Optimizing an antibody Fv against a YCII-related domain protein

An exposed arginine on a helix is the most distinctive feature of this binding site: its positive charge sits near a second arginine in a loop, and both border a helical surface rich in alanine and methionine. The target is a YCII-related domain-containing protein from an unclassified Novosphingobium. The binder is an antibody Fv, with heavy-chain residues marked H: and light-chain residues L:.

Target sequence: MGKYVMVVQSAAVPGKEAEYRDWYDAVHFHEICAIPGITGGRRLEPTGVAMGGDGPQSLVLYEIEADDPGAVMAEMAARSADGRITRSEFMDRSQSKLWIYADREMEG
Starting binder sequences: VH: QVKLVQSGAEVKKPGASVKVSCKASGYTFTEYSVAWVRQAPGQGLEWIGEINLKDGKTNYAQKFQGRATMTADTSTSTVYMELSSLRSEDTAVYYCARSDPYGLAEDVWGQGTTVTVSS VL: DIQMTQSPSSLSASVGDRVTITCQASQDVDFLLNWYQQKPGKAPKLLIYYGFLRASGVPSRFSGSGSGTDYTFTISSLQPEDIATYYCQQKDSSSGTFGGGTKVEIK

Modelled complex:
Amino acid sequence: MGKYVMVVQSAAVPGKEAEYRDWYDAVHFHEICAIPGITGGRRLEPTGVAMGGDGPQSLVLYEIEADDPGAVMAEMAARSADGRITRSEFMDRSQSKLWIYADREMEG
Amino acid sequence: QVKLVQSGAEVKKPGASVKVSCKASGYTFTEYSVAWVRQAPGQGLEWIGEINLKDGKTNYAQKFQGRATMTADTSTSTVYMELSSLRSEDTAVYYCARSDPYGLAEDVWGQGTTVTVSS
Amino acid sequence: DIQMTQSPSSLSASVGDRVTITCQASQDVDFLLNWYQQKPGKAPKLLIYYGFLRASGVPSRFSGSGSGTDYTFTISSLQPEDIATYYCQQKDSSSGTFGGGTKVEIK
């Protein structure tokens, strides 16, 4: 069983930041965390401290414990298709990006 | 082994109808949808519609509304697509394809059926 | 129906080259975007679904990325057997609109 992090960048539709935050906190985060293999997550916001340019408006790191992280993503796709993961008019989906990273084995 | 086998080539005149069959095997027929996609000579893929075999509901691309009709016979695990009022631009290879249970993609395809419409 | 603009319409590359194909939807399709490979005389084969997930048995040199309206398909190191036409498809609407296709050749 492996450990991974799903990195999600997103942004609100301009002028809907509060509605987006409230929806994400109350609905979306919990829908994603209900996916088998996702063991939790952290919702993050920029501090203004940056090198090389601004980070995304919203960043979420989801912890994954699974044999195959691809199966976790396939389940997410299925739940999006059948409505168990809802869409929000407050999310600017053109800003949405998602990656899965594995721990790098390091000496020491 | 999941497999879709389609009926043979058809030659039709303008104004006629054609009915292509697609026989499924190797999976539980009523748990999936079947889509139909065509490809005119030298052209790209064009989605026609799909039939959900759990409930029999159909969905057609706007271009084919009123001309395409999809039906199924669960006793033979066979889907049919009928296209009426044929024109020369309906000349194409017609594929059936199984949609996964969540409707995300067409994961298994038939071999294709060539339909030629000529005067 | 959602319009899909795929580019380029054709390309030629050497074995080992990185190949990139793009697809733009007329509206946000929310990762409900697939990529298919079609070799001459054969039915299409699903490679990528949900924007980035590889179908079973698909080599890792094939990948998808993107979001919203803009999606990219990449072959990290082109192989001779990758000569084919590639199609994107959206599945966010009640129809499954395809892009116009990209013919990939080896020079």

Residues are numbered sequentially along each chain. Nothing here was tested at the bench; structures and effects alike come from a computer model.

The arginines are target Arg93 and Arg87. In the starting model, L:Asp28 pairs with Arg93, while L:Asp30 and L:Asp92 pair with Arg87. L:Tyr50, L:Phe52 and L:Leu53 cover target Met73, Ala74, Ala77 and Ser80, and H:Tyr102 and H:Leu104 rest on Ala78 and Ala77. Each design below changes the working design, which is replaced only when a design is predicted to bind better. Try to guess each result from the chemistry.

1. The first design carries the substitution L:D28T, in the first light-chain loop. L:Asp28 touches target Arg93 and forms a salt bridge with it; threonine is smaller and uncharged. In the model, L:D28T appears to have no effect on binding to the target, so the working design stays as it is. The modelled pose is too uncertain to show what threonine touches. Losing a salt bridge would normally be expected to cost something, and the contacts don't explain why no cost is predicted.

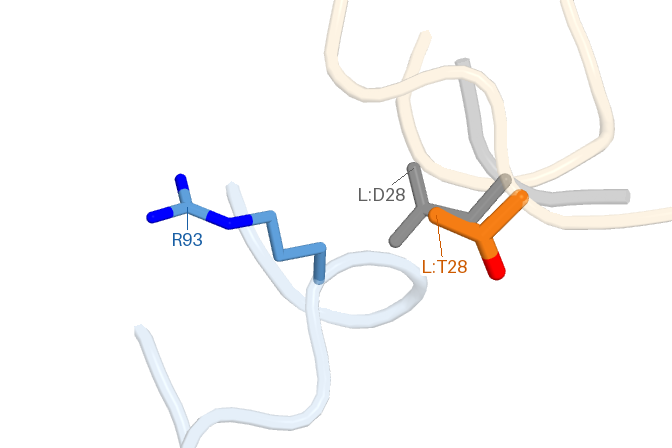
Close-up of L:D28T beside target Arg93, with the old side chain in gray, the new one in orange and the target in blue. Only one of the repeated predictions is pictured each time, with dashes for its possible hydrogen bonds; the description keeps to bonds found in a majority of the models.

2. The next substitution is L:F52K, in the second light-chain loop. L:Phe52 lays its aromatic ring against target Met73, and lysine puts a flexible, positively charged chain there instead. The likely effect of L:F52K is that predicted binding gets weaker, and the working design is kept. No reliable pose shows where the lysine goes. A probable reason is that a charged group is a poor replacement for a nonpolar ring beside methionine.

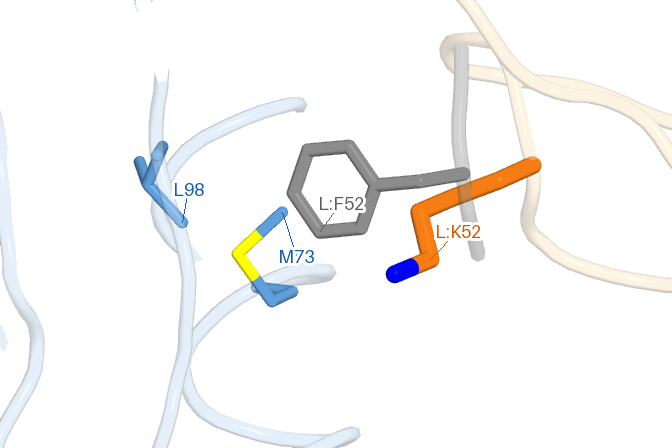
Close-up of L:F52K, with target Met73 and Leu98.

3. Also in the second light-chain loop, L:Y50W replaces one aromatic residue with a larger one. L:Tyr50 touches target Ala77 and Ser80 and hydrogen-bonds to Ser80. The L:Y50W variant's predicted binding outperforms that of the working design, so tryptophan is carried forward. L:Trp50 still touches Ala77 and Ser80 and adds Met76, though the hydrogen bond is no longer seen. The broader nonpolar surface probably more than makes up for it.

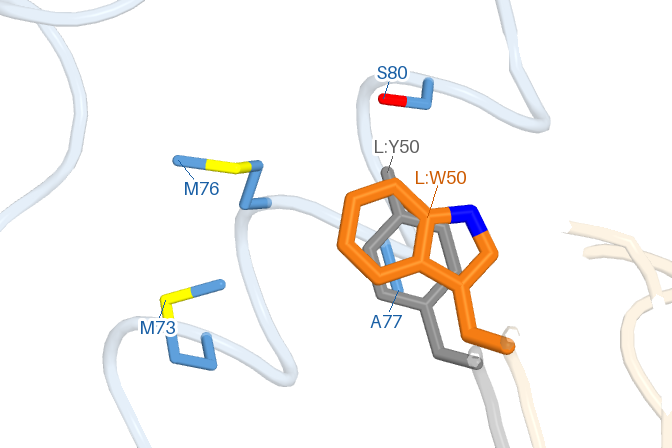
Close-up of L:Y50W, with target Met73, Met76, Ala77 and Ser80.

4. The design L:F52W returns to the phenylalanine that meets target Met73. This time the aromatic character is kept and the side chain grows. What L:F52W does to predicted binding, relative to the working design, is reduce it by a large margin, so L:Phe52 stays. The model gives no dependable pose for the tryptophan. Since the ring chemistry is similar, the extra size is the likelier problem, though no contact confirms it.

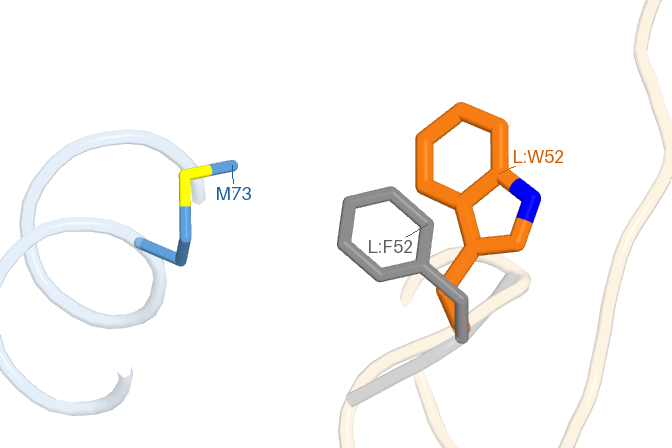
Close-up of L:F52W laid onto the earlier design's pose, with target Met73.

5. Next door, the substitution L:L53R exchanges a compact nonpolar side chain for a long, positively charged one. L:Leu53 rests against target Met73. Swap in L:L53R and the binder ends up, by prediction, a much weaker binder; the working design is unchanged. Again the pose is too uncertain for new contacts to be read. Arginine's charge probably suits this largely nonpolar patch badly.

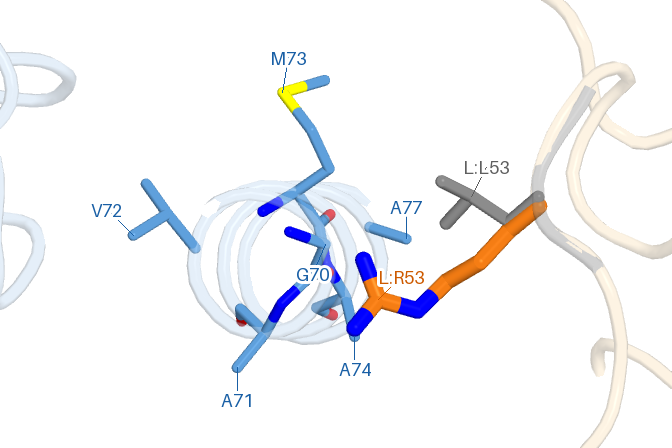
Close-up of L:L53R laid onto the earlier design's pose, with target Gly70, Ala71, Val72, Met73, Ala74 and Ala77.

6. The substitution L:D30W moves back to the first light-chain loop. In the working design, L:Asp30 touches target Arg87 and Arg93 and forms salt bridges with both. Tryptophan gives up that negative charge for a large aromatic surface. In the model, L:D30W appears to improve binding to the target, and it joins the working design. L:Trp30 touches the same two arginines without a salt bridge. Aromatic rings can interact favorably with positively charged groups, which may compensate for the lost charge.

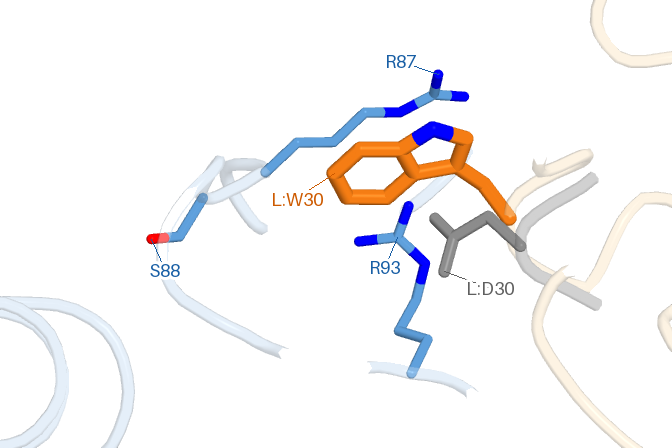
Close-up of L:D30W, with target Arg87, Ser88 and Arg93.

7. The design L:D28Y puts a bulky aromatic residue where L:Asp28 forms its salt bridge with target Arg93. The likely effect of L:D28Y is that predicted binding gets much weaker, so the aspartate remains. The tyrosine has no trustworthy modelled pose. Threonine also removed the charge here, in an earlier working design, without a predicted penalty, so tyrosine's bulk may be part of the trouble.

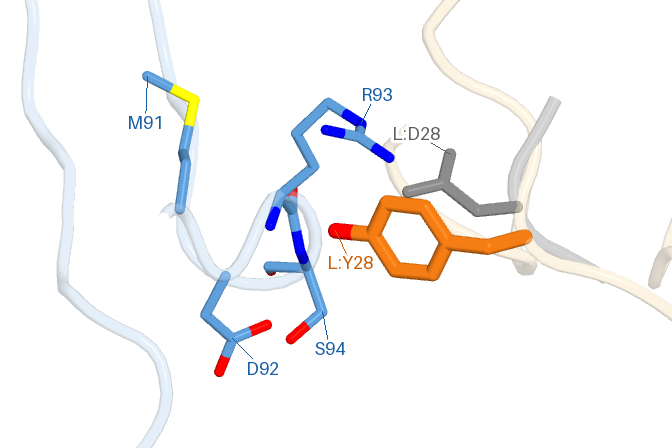
Close-up of L:D28Y laid onto the earlier design's pose, with target Met91, Asp92, Arg93 and Ser94.

8. On the heavy chain, the substitution H:L104V trims a side chain in the third loop. H:Leu104 touches target Ala77 and Ala81, and valine is also nonpolar but shorter. The H:L104V variant's predicted binding falls far below that of the working design, which keeps its leucine. The pose is not secure enough to show valine's contacts. Valine may be too short to cover the small alanines as leucine does.

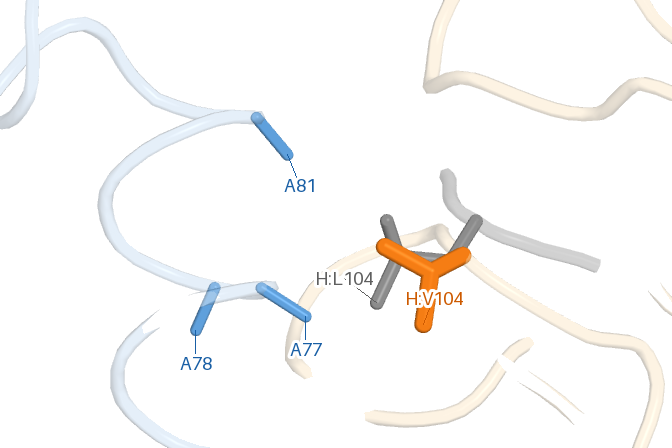
Close-up of H:L104V, with target Ala77, Ala78 and Ala81.

9. In the same loop, the substitution H:Y102K replaces an aromatic residue with a positively charged one. H:Tyr102 touches target Ala78, and acidic Asp82 lies nearby. What H:Y102K does to predicted binding, relative to the working design, is reduce it, so the tyrosine is retained. H:Lys102 keeps the Ala78 contact and gains a salt bridge with Asp82, but it also sits close to the like charge of Arg84. That repulsion, together with the lost ring, plausibly outweighs the new salt bridge.

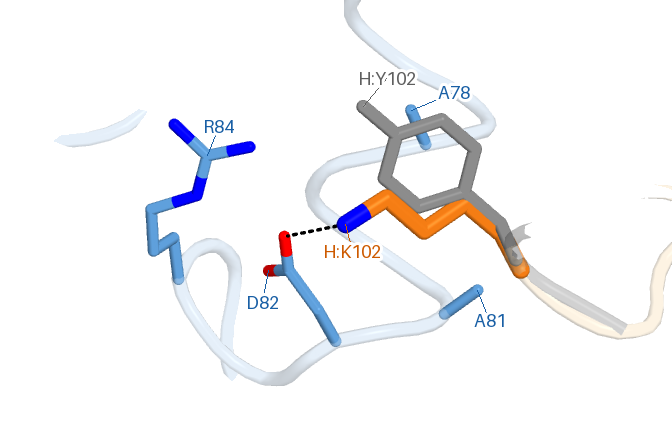
Close-up of H:Y102K, with target Ala78, Ala81, Asp82 and Arg84.

10. The design H:Y102L tests an uncharged, nonpolar side chain at the position where H:Tyr102 meets target Ala78. Swap in H:Y102L and the binder ends up, by prediction, a weaker binder, and the working design stands. H:Leu102 still touches Ala78, but neighboring H:Leu104 loses Ala77. Elsewhere, the L:Ser67 side chain gains a hydrogen bond to the backbone of target Ser96. Leucine's smaller surface, without an aromatic ring, is a likely reason for the loss.

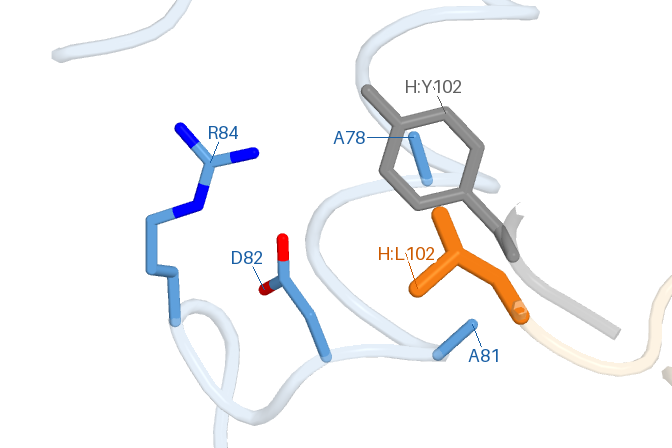
Close-up of H:Y102L, with target Ala78, Ala81, Asp82 and Arg84.

11. The substitution L:D28S puts a small, uncharged residue at the position that pairs with target Arg93. In the model, L:D28S appears to impair binding to the target, and L:Asp28 is kept. L:Ser28 still touches Arg93, but the salt bridge is gone. Around it, L:Trp30 gains target Met91, L:Trp50 loses Ser80, and the hydrogen bond from L:Ser67 shifts from the backbone of Arg93 to that of Ser96. The missing negative charge is the simplest explanation, though threonine's neutral result, before L:Trp30 was present, urges caution.

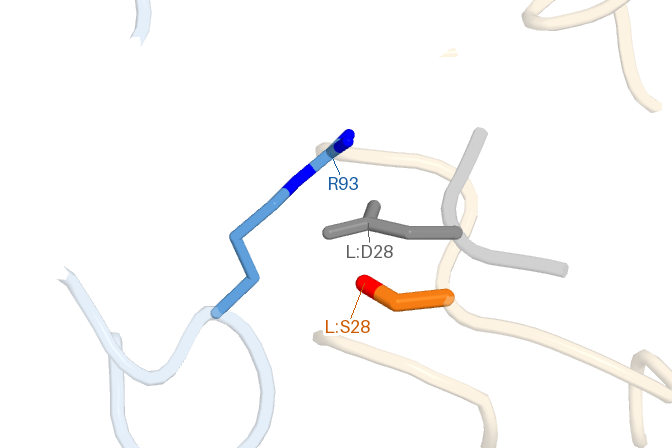
Close-up of L:D28S beside target Arg93.

12. The design L:F31W enlarges an aromatic residue in the first light-chain loop. L:Phe31 comes only marginally within reach of target Arg93 and Ser96. The likely effect of L:F31W is that predicted binding gets stronger, and the substitution is carried forward. L:Trp31 makes firm contact with both residues. Its larger aromatic surface probably turns a near miss into a real contribution.

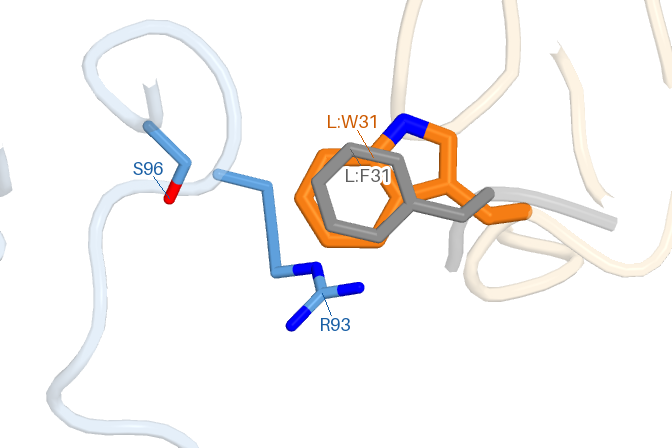
Close-up of L:F31W, with target Arg93 and Ser96.

13. The substitution L:Y49T falls in the light-chain framework, just before the second loop. L:Tyr49 has only slight contact with target Ala74 and Ala77, and threonine is much smaller and not aromatic. The L:Y49T variant's predicted binding falls far short of the working design, so the tyrosine stays. L:Thr49 makes no lasting contact with the target. So little direct contact was there to lose that the contacts don't explain the size of the drop.

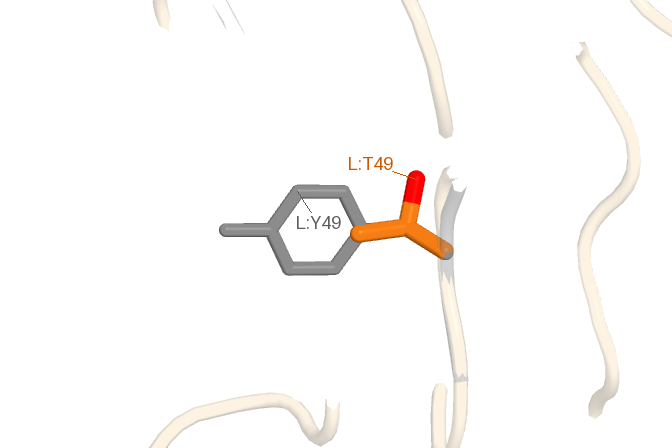
Close-up of L:Y49T, with the old binder laid onto the new pose and no target residue close enough to be drawn.

14. The design L:F52Q places a polar, uncharged side chain where L:Phe52 meets target Met73. What L:F52Q does to predicted binding, relative to the working design, is reduce it greatly; phenylalanine remains. L:Gln52 holds no stable contact with the target. A polar group probably cannot replace the nonpolar surface that phenylalanine offers to methionine.

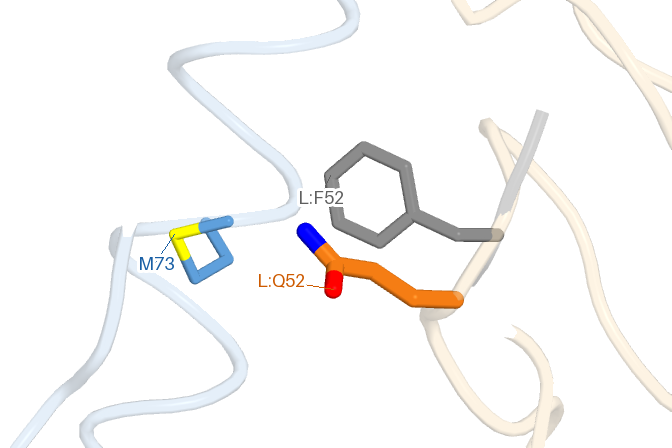
Close-up of L:F52Q beside target Met73.

15. The substitution L:D92E, in the third light-chain loop, keeps the negative charge and lengthens the side chain by one carbon. L:Asp92 forms a salt bridge with target Arg87. Swap in L:D92E and the binder ends up, by prediction, a stronger binder, so glutamate enters the working design. L:Glu92 forms the same salt bridge. The extra length may let the acid sit more comfortably, but the listed contacts alone don't account for the gain.

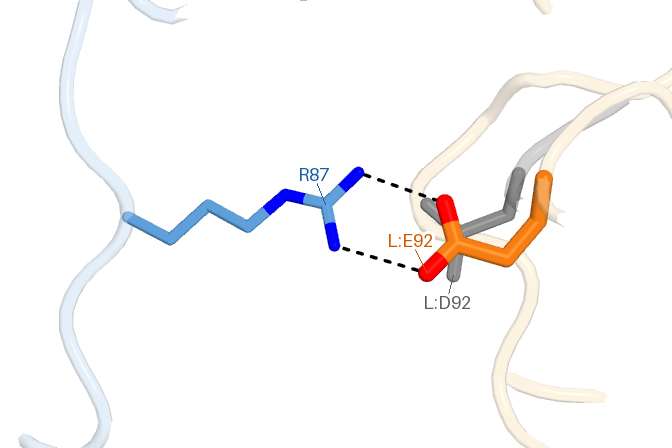
Close-up of L:D92E beside target Arg87.

The best design overall therefore combines L:Y50W, L:D30W, L:F31W and L:D92E, and its predicted binding is far better than the starting design's.

Final binder sequences: VH: QVKLVQSGAEVKKPGASVKVSCKASGYTFTEYSVAWVRQAPGQGLEWIGEINLKDGKTNYAQKFQGRATMTADTSTSTVYMELSSLRSEDTAVYYCARSDPYGLAEDVWGQGTTVTVSS VL: DIQMTQSPSSLSASVGDRVTITCQASQDVWWLLNWYQQKPGKAPKLLIYWGFLRASGVPSRFSGSGSGTDYTFTISSLQPEDIATYYCQQKESSSGTFGGGTKVEIK

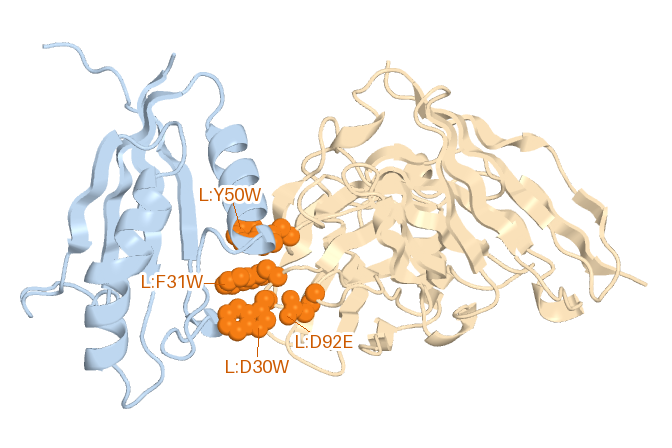
The whole final complex, with the target in pale blue, the binder in pale orange and the side chains that differ from the start as orange spheres.

What does this target want from a binder? Around Arg87 and Arg93, the predictions favor a mix of aromatic surface and negative charge: tryptophan at L:30 and L:31, and an acid at L:92, where glutamate is preferred to aspartate. At L:28, aspartate is the safest choice. Tyrosine and serine are predicted to weaken binding there, but threonine was neutral in an earlier design, so the need for charge is not settled.

Over the helix, the predictions favor nonpolar side chains of the right size. Tryptophan suits L:50, against Met76, Ala77 and Ser80. Phenylalanine suits L:52, against Met73, where lysine, glutamine and even tryptophan are all predicted to do worse. Leucine at L:53 should not give way to arginine. On the heavy chain, tyrosine at H:102 is favored over lysine or leucine, and leucine at H:104 over valine. Keep L:Tyr49 too, although its direct contacts are slight.

The broader lesson is that size is judged position by position: a larger aromatic residue is predicted to help at L:50 and L:31 but to hurt at L:52. What to avoid is positive charge at the tested contact positions, polar groups facing Met73, and the assumption that a new salt bridge always pays for the contacts it replaces.